# Reading a minibinder's interface with a ModE family protein

The surface this binder covered was a mixture of helices, short stretches of strand and loops rich in serine and glycine. It offered aromatic rings to pack against, positively charged lysines, and hydroxyl and backbone groups for hydrogen bonding. It belonged to a putative bacterial transcriptional regulator of the ModE family, possibly represented here by a single domain.

Target sequence: MRAVKSRVWIEEDGQVFLGYGRVELLKNIEKTQSISAAAKAMNMSYKKAWSLINSMNTLSDTPLVITNTGGKSGGGTVLTAYGKSMIAEFEKLNTACETFLDEKYEDLKEA

Starting minibinder, 71 residues: STMTIDELEDLLDRLETAVRNGELTLDQAFQMGIDGAEAAIAGTTDSDEFDAELDRRMDRFERFLRRERNQ

The predicted pose of the binder on its target:
Amino acid sequence: MRAVKSRVWIEEDGQVFLGYGRVELLKNIEKTQSISAAAKAMNMSYKKAWSLINSMNTLSDTPLVITNTGGKSGGGTVLTAYGKSMIAEFEKLNTACETFLDEKYEDLKEA
Amino acid sequence: STMTIDELEDLLDRLETAVRNGELTLDQAFQMGIDGAEAAIAGTTDSDEFDAELDRRMDRFERFLRRERNQ
Repeated sequence: MRAVKSRVWIEEDGQVFLGYGRVELLKNIEKTQSISAAAKAMNMSYKKAWSLINSMNTLSDTPLVITNTGGKSGGGTVLTAYGKSMIAEFEKLNTACETFLDEKYEDLKEA
Repeated sequence: STMTIDELEDLLDRLETAVRNGELTLDQAFQMGIDGAEAAIAGTTDSDEFDAELDRRMDRFERFLRRERNQ
């Protein structure tokens, strides 16, 4: 069956800020609170995961990922509120793009 | 600053000991371990050997911290 496909990403100053892989990494960090565990879940090296996190945090005025401090939850890696909002915004953007392309492709078939 | 992968291992061992002795909190040790990993990454030429060593050492360190948190 023929279908239209797309791939979106957000750039900051010509560098990749968010894309499918980076968002998946952020979701795994939220789930596991561990850079090592998130990297293993995505079959990537720790160095690669760290590099992606550092890149996203450096390209933004507000960090997406921080170390959790204090209490029984200390010693882990967590998303900031900004990081969580950026995941949601990326997914909304991606869904809107897919919907638009599906509609336009159906229009072409009916012409 | 920078450090070697062997210096990182020594740092992580000292951090684990400090946590066991009550000299550091879990979040203090974790932050210092992450800073050490950054310094090792900055100080080392990319190689498969470095990547494998970093994976092993950081995985061991993070598992140690999880075990301590659950006690």

Nothing was measured in a lab: the structures were predicted, and each effect was judged from the computed interface. Every variant made one substitution in the incumbent, the best design up to that point.

## 1. L54Y

With L54Y, the binder's predicted hold on the target loosened. A leucine in binder helix 3 became a larger, aromatic tyrosine. Neither the start nor the variant could be placed confidently on the target, so contacts offered no explanation.

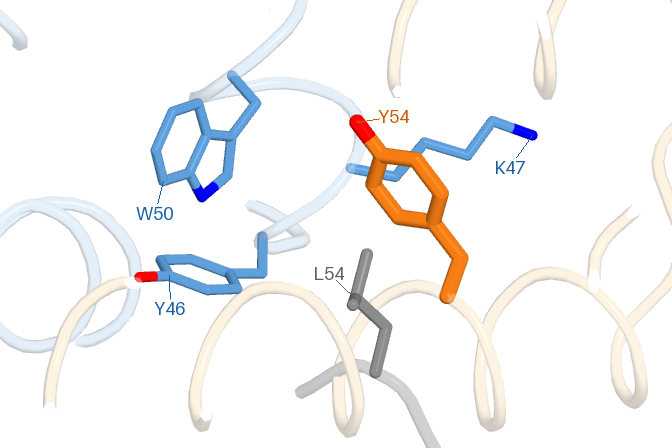
L54Y, with the old side chain in gray, the new one in orange, and target residues Y46, K47 and W50 in blue. Each close-up shows one of several predicted models, with close polar atoms joined by dashes; a bond that most other predictions lack is treated as absent in the text.

## 2. M58W

Swapped into the incumbent, M58W impaired predicted binding. A bulky tryptophan replaced a flexible methionine in helix 3, and the binder's position remained uncertain.

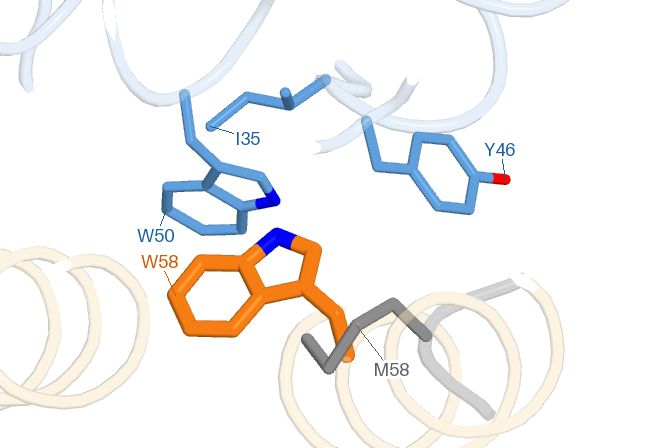
M58W with target residues I35, Y46 and W50.

## 3. D59Q

Following D59Q, the binder was expected to bind about as tightly as the incumbent. This variant did settle into a defined position, with its neutral helix 3 glutamine lying against target W50 and T67 and hydrogen bonding to T67 and T77. Those contacts brought no clear advantage, and the start remained the incumbent.

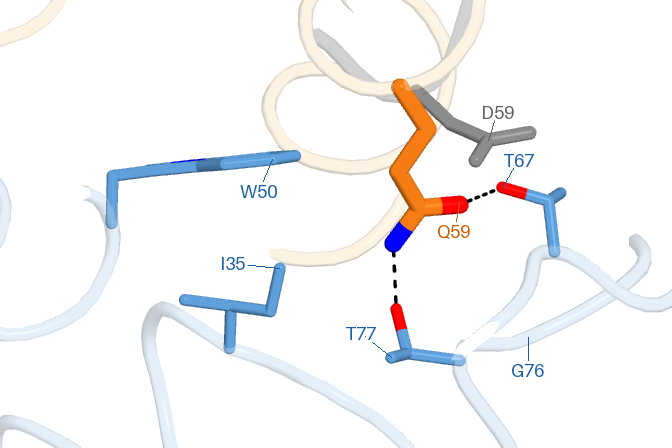
D59Q with target residues W50, T67 and T77.

## 4. M58E

With M58E, the modelled grip weakened. The substitution put a negative charge in place of a hydrophobic side chain in helix 3, but there was no reliable binding geometry to interpret.

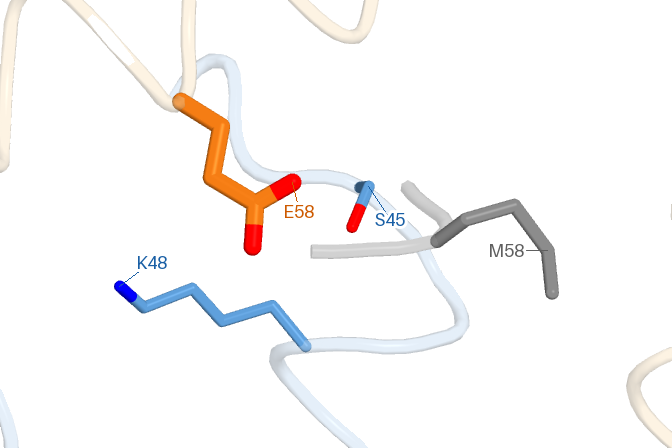
M58E with target residues S45 and K48.

## 5. A37F

Introducing A37F reduced predicted binding. A small alanine in helix 2 gained a phenyl ring, and the binder still had no trustworthy placement.

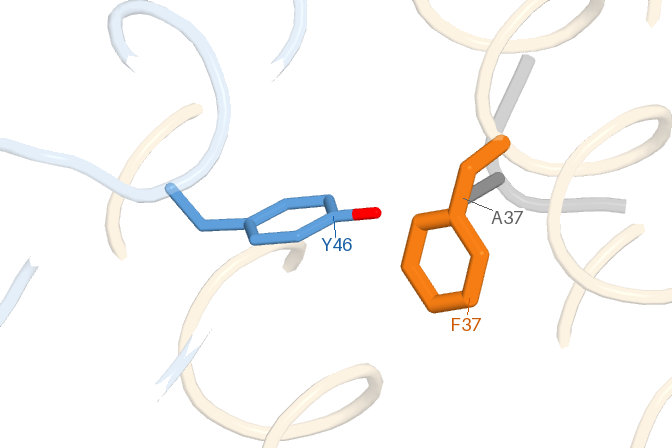
A37F with target residue Y46.

## 6. E38I

After E38I, the binder was predicted to bind less tightly. Trading a helix 2 glutamate for a branched, hydrophobic isoleucine left the docking unresolved, and the start was kept.

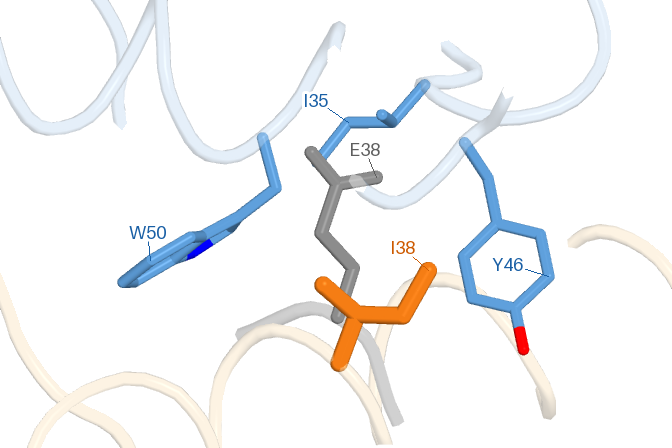
E38I with target residues I35, Y46 and W50.

## 7. F30A

With F30A, the predicted hold tightened greatly. The binder now docked confidently, with the new alanine in helix 2 resting against target G75. Glycine has no side chain and allows a close approach, which the large phenylalanine may have obstructed. This variant became the incumbent.

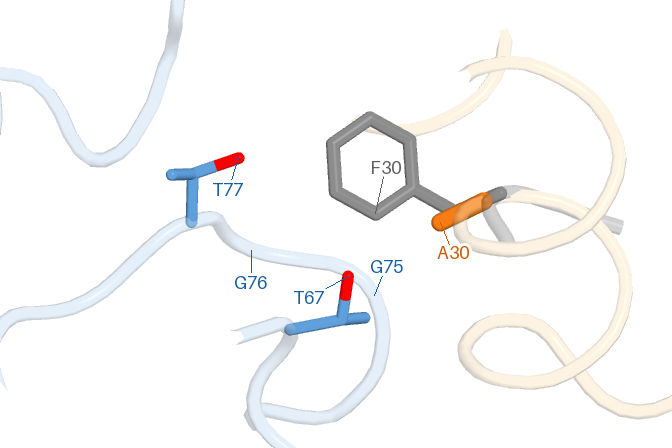
F30A with target residues T67, G75, G76 and T77.

## 8. A37L

Placed in the new incumbent, A37L severely impaired modelled binding. Binder A37 had nestled against target Y46, whereas the leucine variant had no dependable placement. Together with the earlier phenylalanine result, this suggested there was little room at that position.

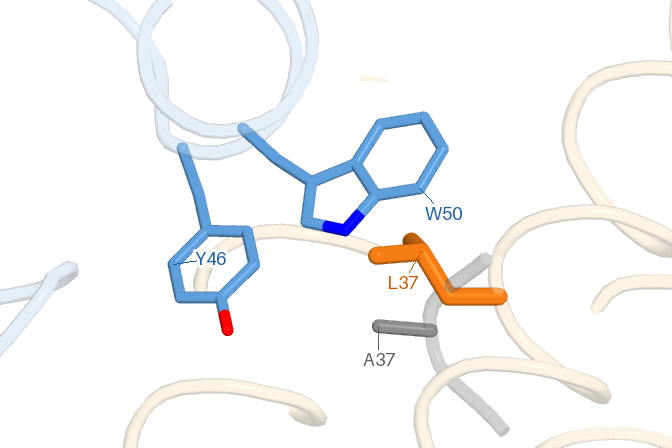
A37L with target residues Y46 and W50.

## 9. I41E

Following I41E, the binder was expected to bind far less tightly. The helix 2 isoleucine had packed against target K47 and W50, and with glutamate the docking became uncertain. Although an acid can pair with lysine, this spot probably suited a hydrophobic group lying along the lysine's carbon chain and the tryptophan's ring.

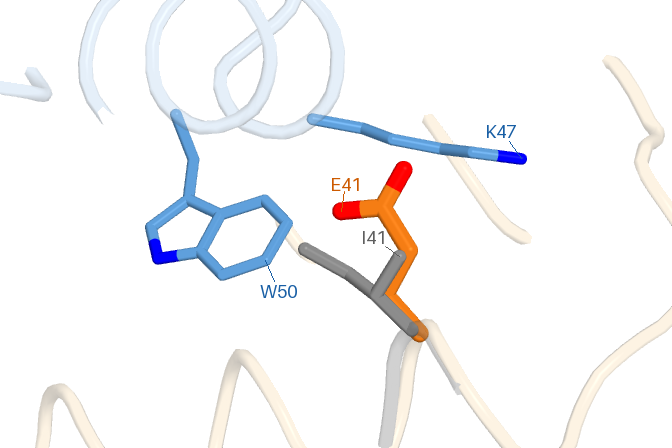
I41E with target residues K47 and W50.

## 10. R69Q

With R69Q, the computed hold loosened sharply. Near the end of helix 3, arginine had leaned on target S73. Glutamine kept that contact and added a hydrogen bond to the serine's backbone, while binder R63 no longer sat near the similarly charged target K40. Both changes looked favorable, so the contacts did not explain the loss.

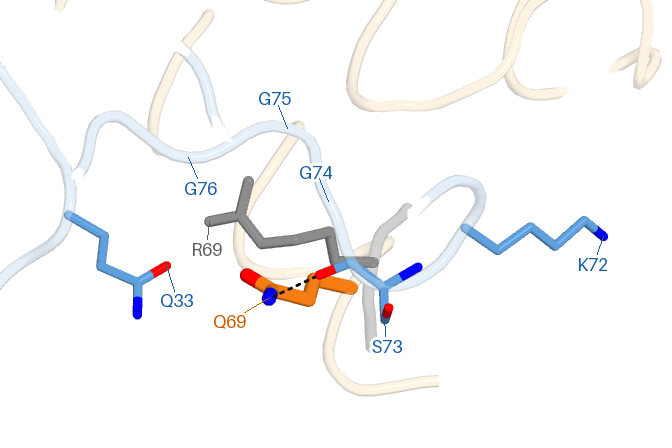
R69Q with target residues K72, S73 and G74.

## 11. E62M

Swapping in E62M greatly reduced predicted binding. The helix 3 glutamate had touched target S34 and S36, hydrogen bonding to S34 and to the backbone of S36. Methionine is a poor hydrogen bond acceptor, which may be why the variant lacked a reliable placement.

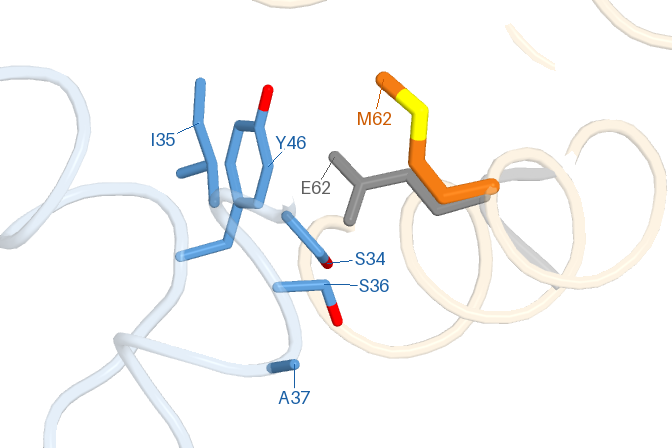
E62M with target residues S34, I35 and S36.

## 12. D55H

After D55H, much weaker binding was predicted. Binder D55, in helix 3, had rested against target S45 and hydrogen bonded to the backbone of Y46. With histidine, no convincing complex emerged, perhaps because the ring could not reproduce the compact carboxylate's fit.

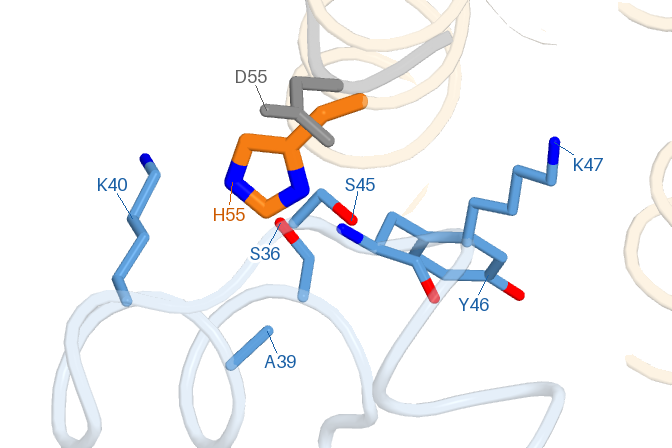
D55H with target residues S45, Y46 and K47.

## 13. D55E

With D55E, the modelled grip slackened dramatically. Glutamate preserved the charge and added just one methylene group, yet the binder's position became uncertain. The hydrogen bond to target Y46 seemed to depend on side chain length.

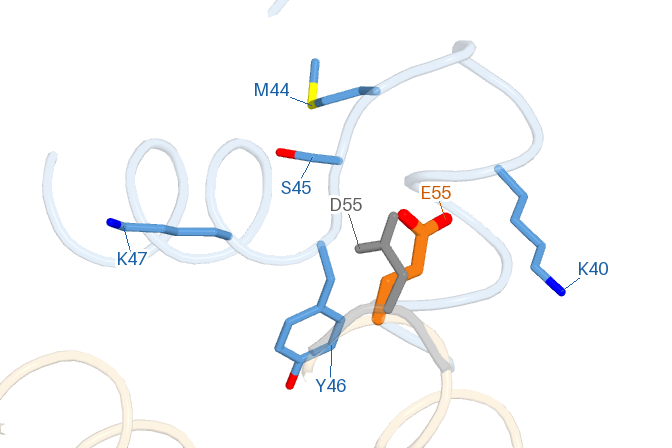
D55E with target residues K40, S45 and Y46.

## 14. F50L

Introduced into the incumbent, F50L strongly impaired predicted binding. The helix 3 phenylalanine had only grazed target K47, and leucine made no consistent contact with the target. Elsewhere, binder D27 gained a hydrogen bond to the backbone of target G75, and binder R69 met target G74. These changes explained little, though the ring may have supported the binder's own fold.

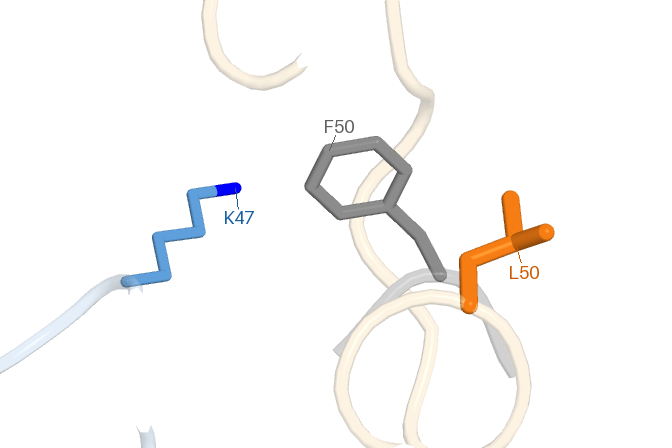
F50L with target residue K47.

## 15. D55G

Following D55G, the binder was expected to bind much less tightly. Glycine merely brushed target Y46, giving up the hydrogen bond and the packing against S45. Binder A30, A37 and L54 also lost their respective contacts with target G75, Y46 and K47.

New hydrogen bonds from binder D51 to target S45 and the K47 backbone did not compensate, nor did a contact between binder R69 and target G74. With a ring, a longer acid and glycine all faring badly, position 55 appeared to need aspartate's particular reach and chemistry.

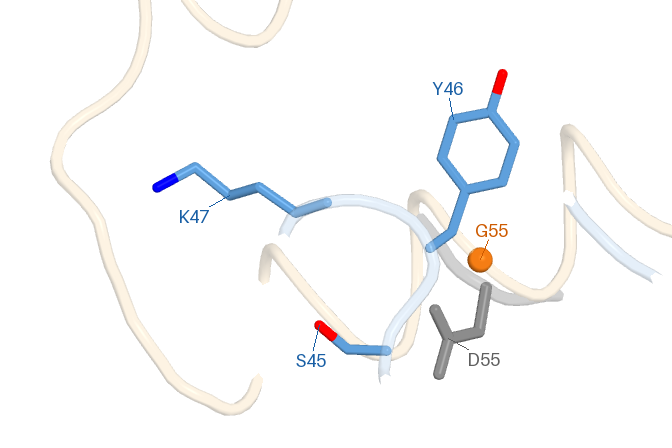
D55G with target residues S45, Y46 and K47.

## 16. T44S

With T44S, the predicted hold tightened. In the binder loop between helices 2 and 3, threonine had made no lasting target contact, and serine only skimmed target K47. So faint a touch hardly explained the gain, but losing a methyl group may have let the loop settle more easily. T44S joined F30A in the incumbent.

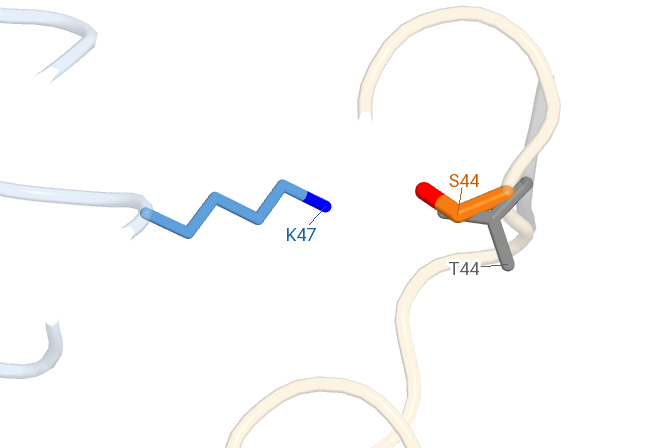
T44S with target residue K47.

## 17. I41A

Swapped into that incumbent, I41A cut predicted binding steeply. Isoleucine had lain against target K47 and W50, whereas alanine touched Y46 in a different binding arrangement. Like I41E, this suggested that a substantial hydrophobic side chain helped hold helix 2 in place.

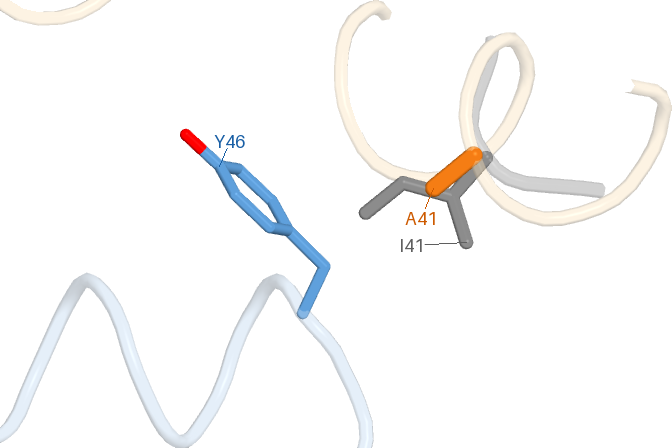
I41A with target residue Y46.

## 18. M58W

Following M58W, this time alongside F30A and T44S, the binder was predicted to bind far less tightly. Methionine had fitted against target Y46, and with tryptophan the complex was no longer well defined. Both tryptophan variants and the earlier glutamate were consistent with a preference for a flexible, nonpolar side chain of moderate size.

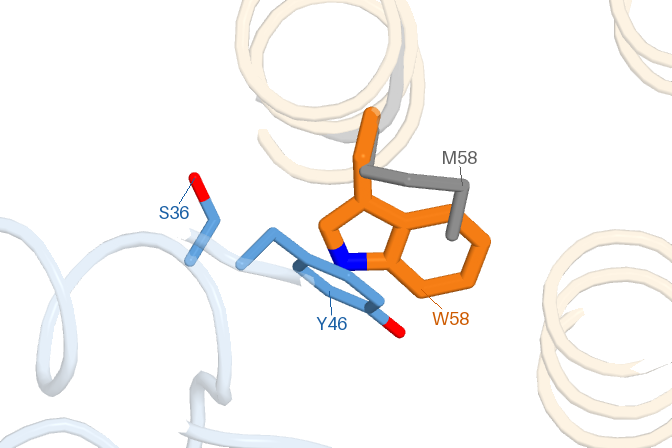
M58W with target residues S36 and Y46.

## 19. E38G

With E38G, the modelled hold became much tighter. The helix 2 glutamate had pressed against target W50, which glycine scarcely reached. One helical turn away, binder I34 gained packing against target I35 and a hydrogen bond from its own backbone to W50, although binder D55 lost its contact with target S45.

Glycine usually destabilizes a helix, but here it probably made room for the tryptophan to approach the binder's backbone. That would also fit the poorer result with bulky isoleucine in the starting design. E38G was kept.

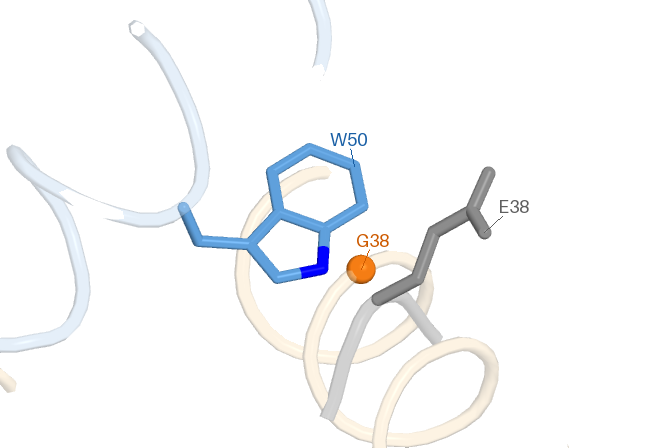
E38G with target residue W50.

## What this target wants from a binder

The best design combined F30A, E38G and T44S, and its confidently predicted interface ranked far above the start.

Final sequence: STMTIDELEDLLDRLETAVRNGELTLDQAAQMGIDGAGAAIAGSTDSDEFDAELDRRMDRFERFLRRERNQ

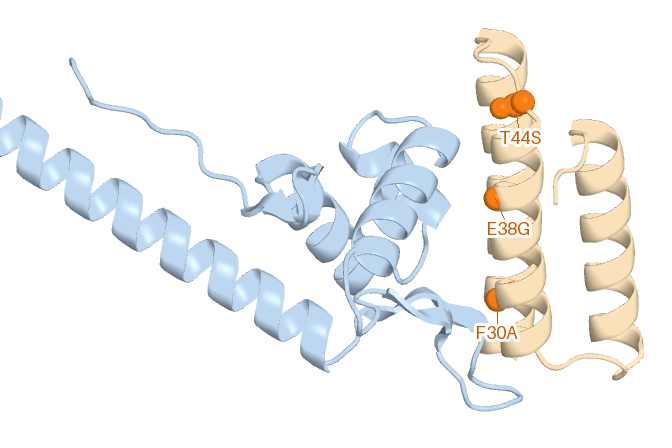
The final complex, with the target in pale blue, the binder in pale orange and the side chains that differ from the start as orange spheres.

The predictions favored a largely hydrophobic center around target Y46, K47 and W50. Binder A37, L54 and M58 met Y46, while I41, F50 and L54 lay against K47. Binder I41 also reached W50, and I34 contacted both I35 and W50. Along helix 2, the preferred pattern was small residues at 30, 37 and 38, followed by a larger hydrophobic one at 41. Serine was preferred to threonine at binder position 44.

Polar contacts surrounded that center. The predictions favored aspartate at binder position 55 for the target's Y46 backbone, and glutamate at 62 for S34 and S36. In the final model, binder D46 and D59 formed salt bridges with target K47 and K40 respectively, and binder Q31 hydrogen bonded to target T67, though no variant established the value of those contacts.

The predictions argued against bulk at binder positions 30, 37 and 38, an acid or a very small residue at 41, and an acid or a large ring at 58. They also favored leaving D55 and E62 alone, along with F50 and R69, whose modest contacts understated the predicted cost of replacing them.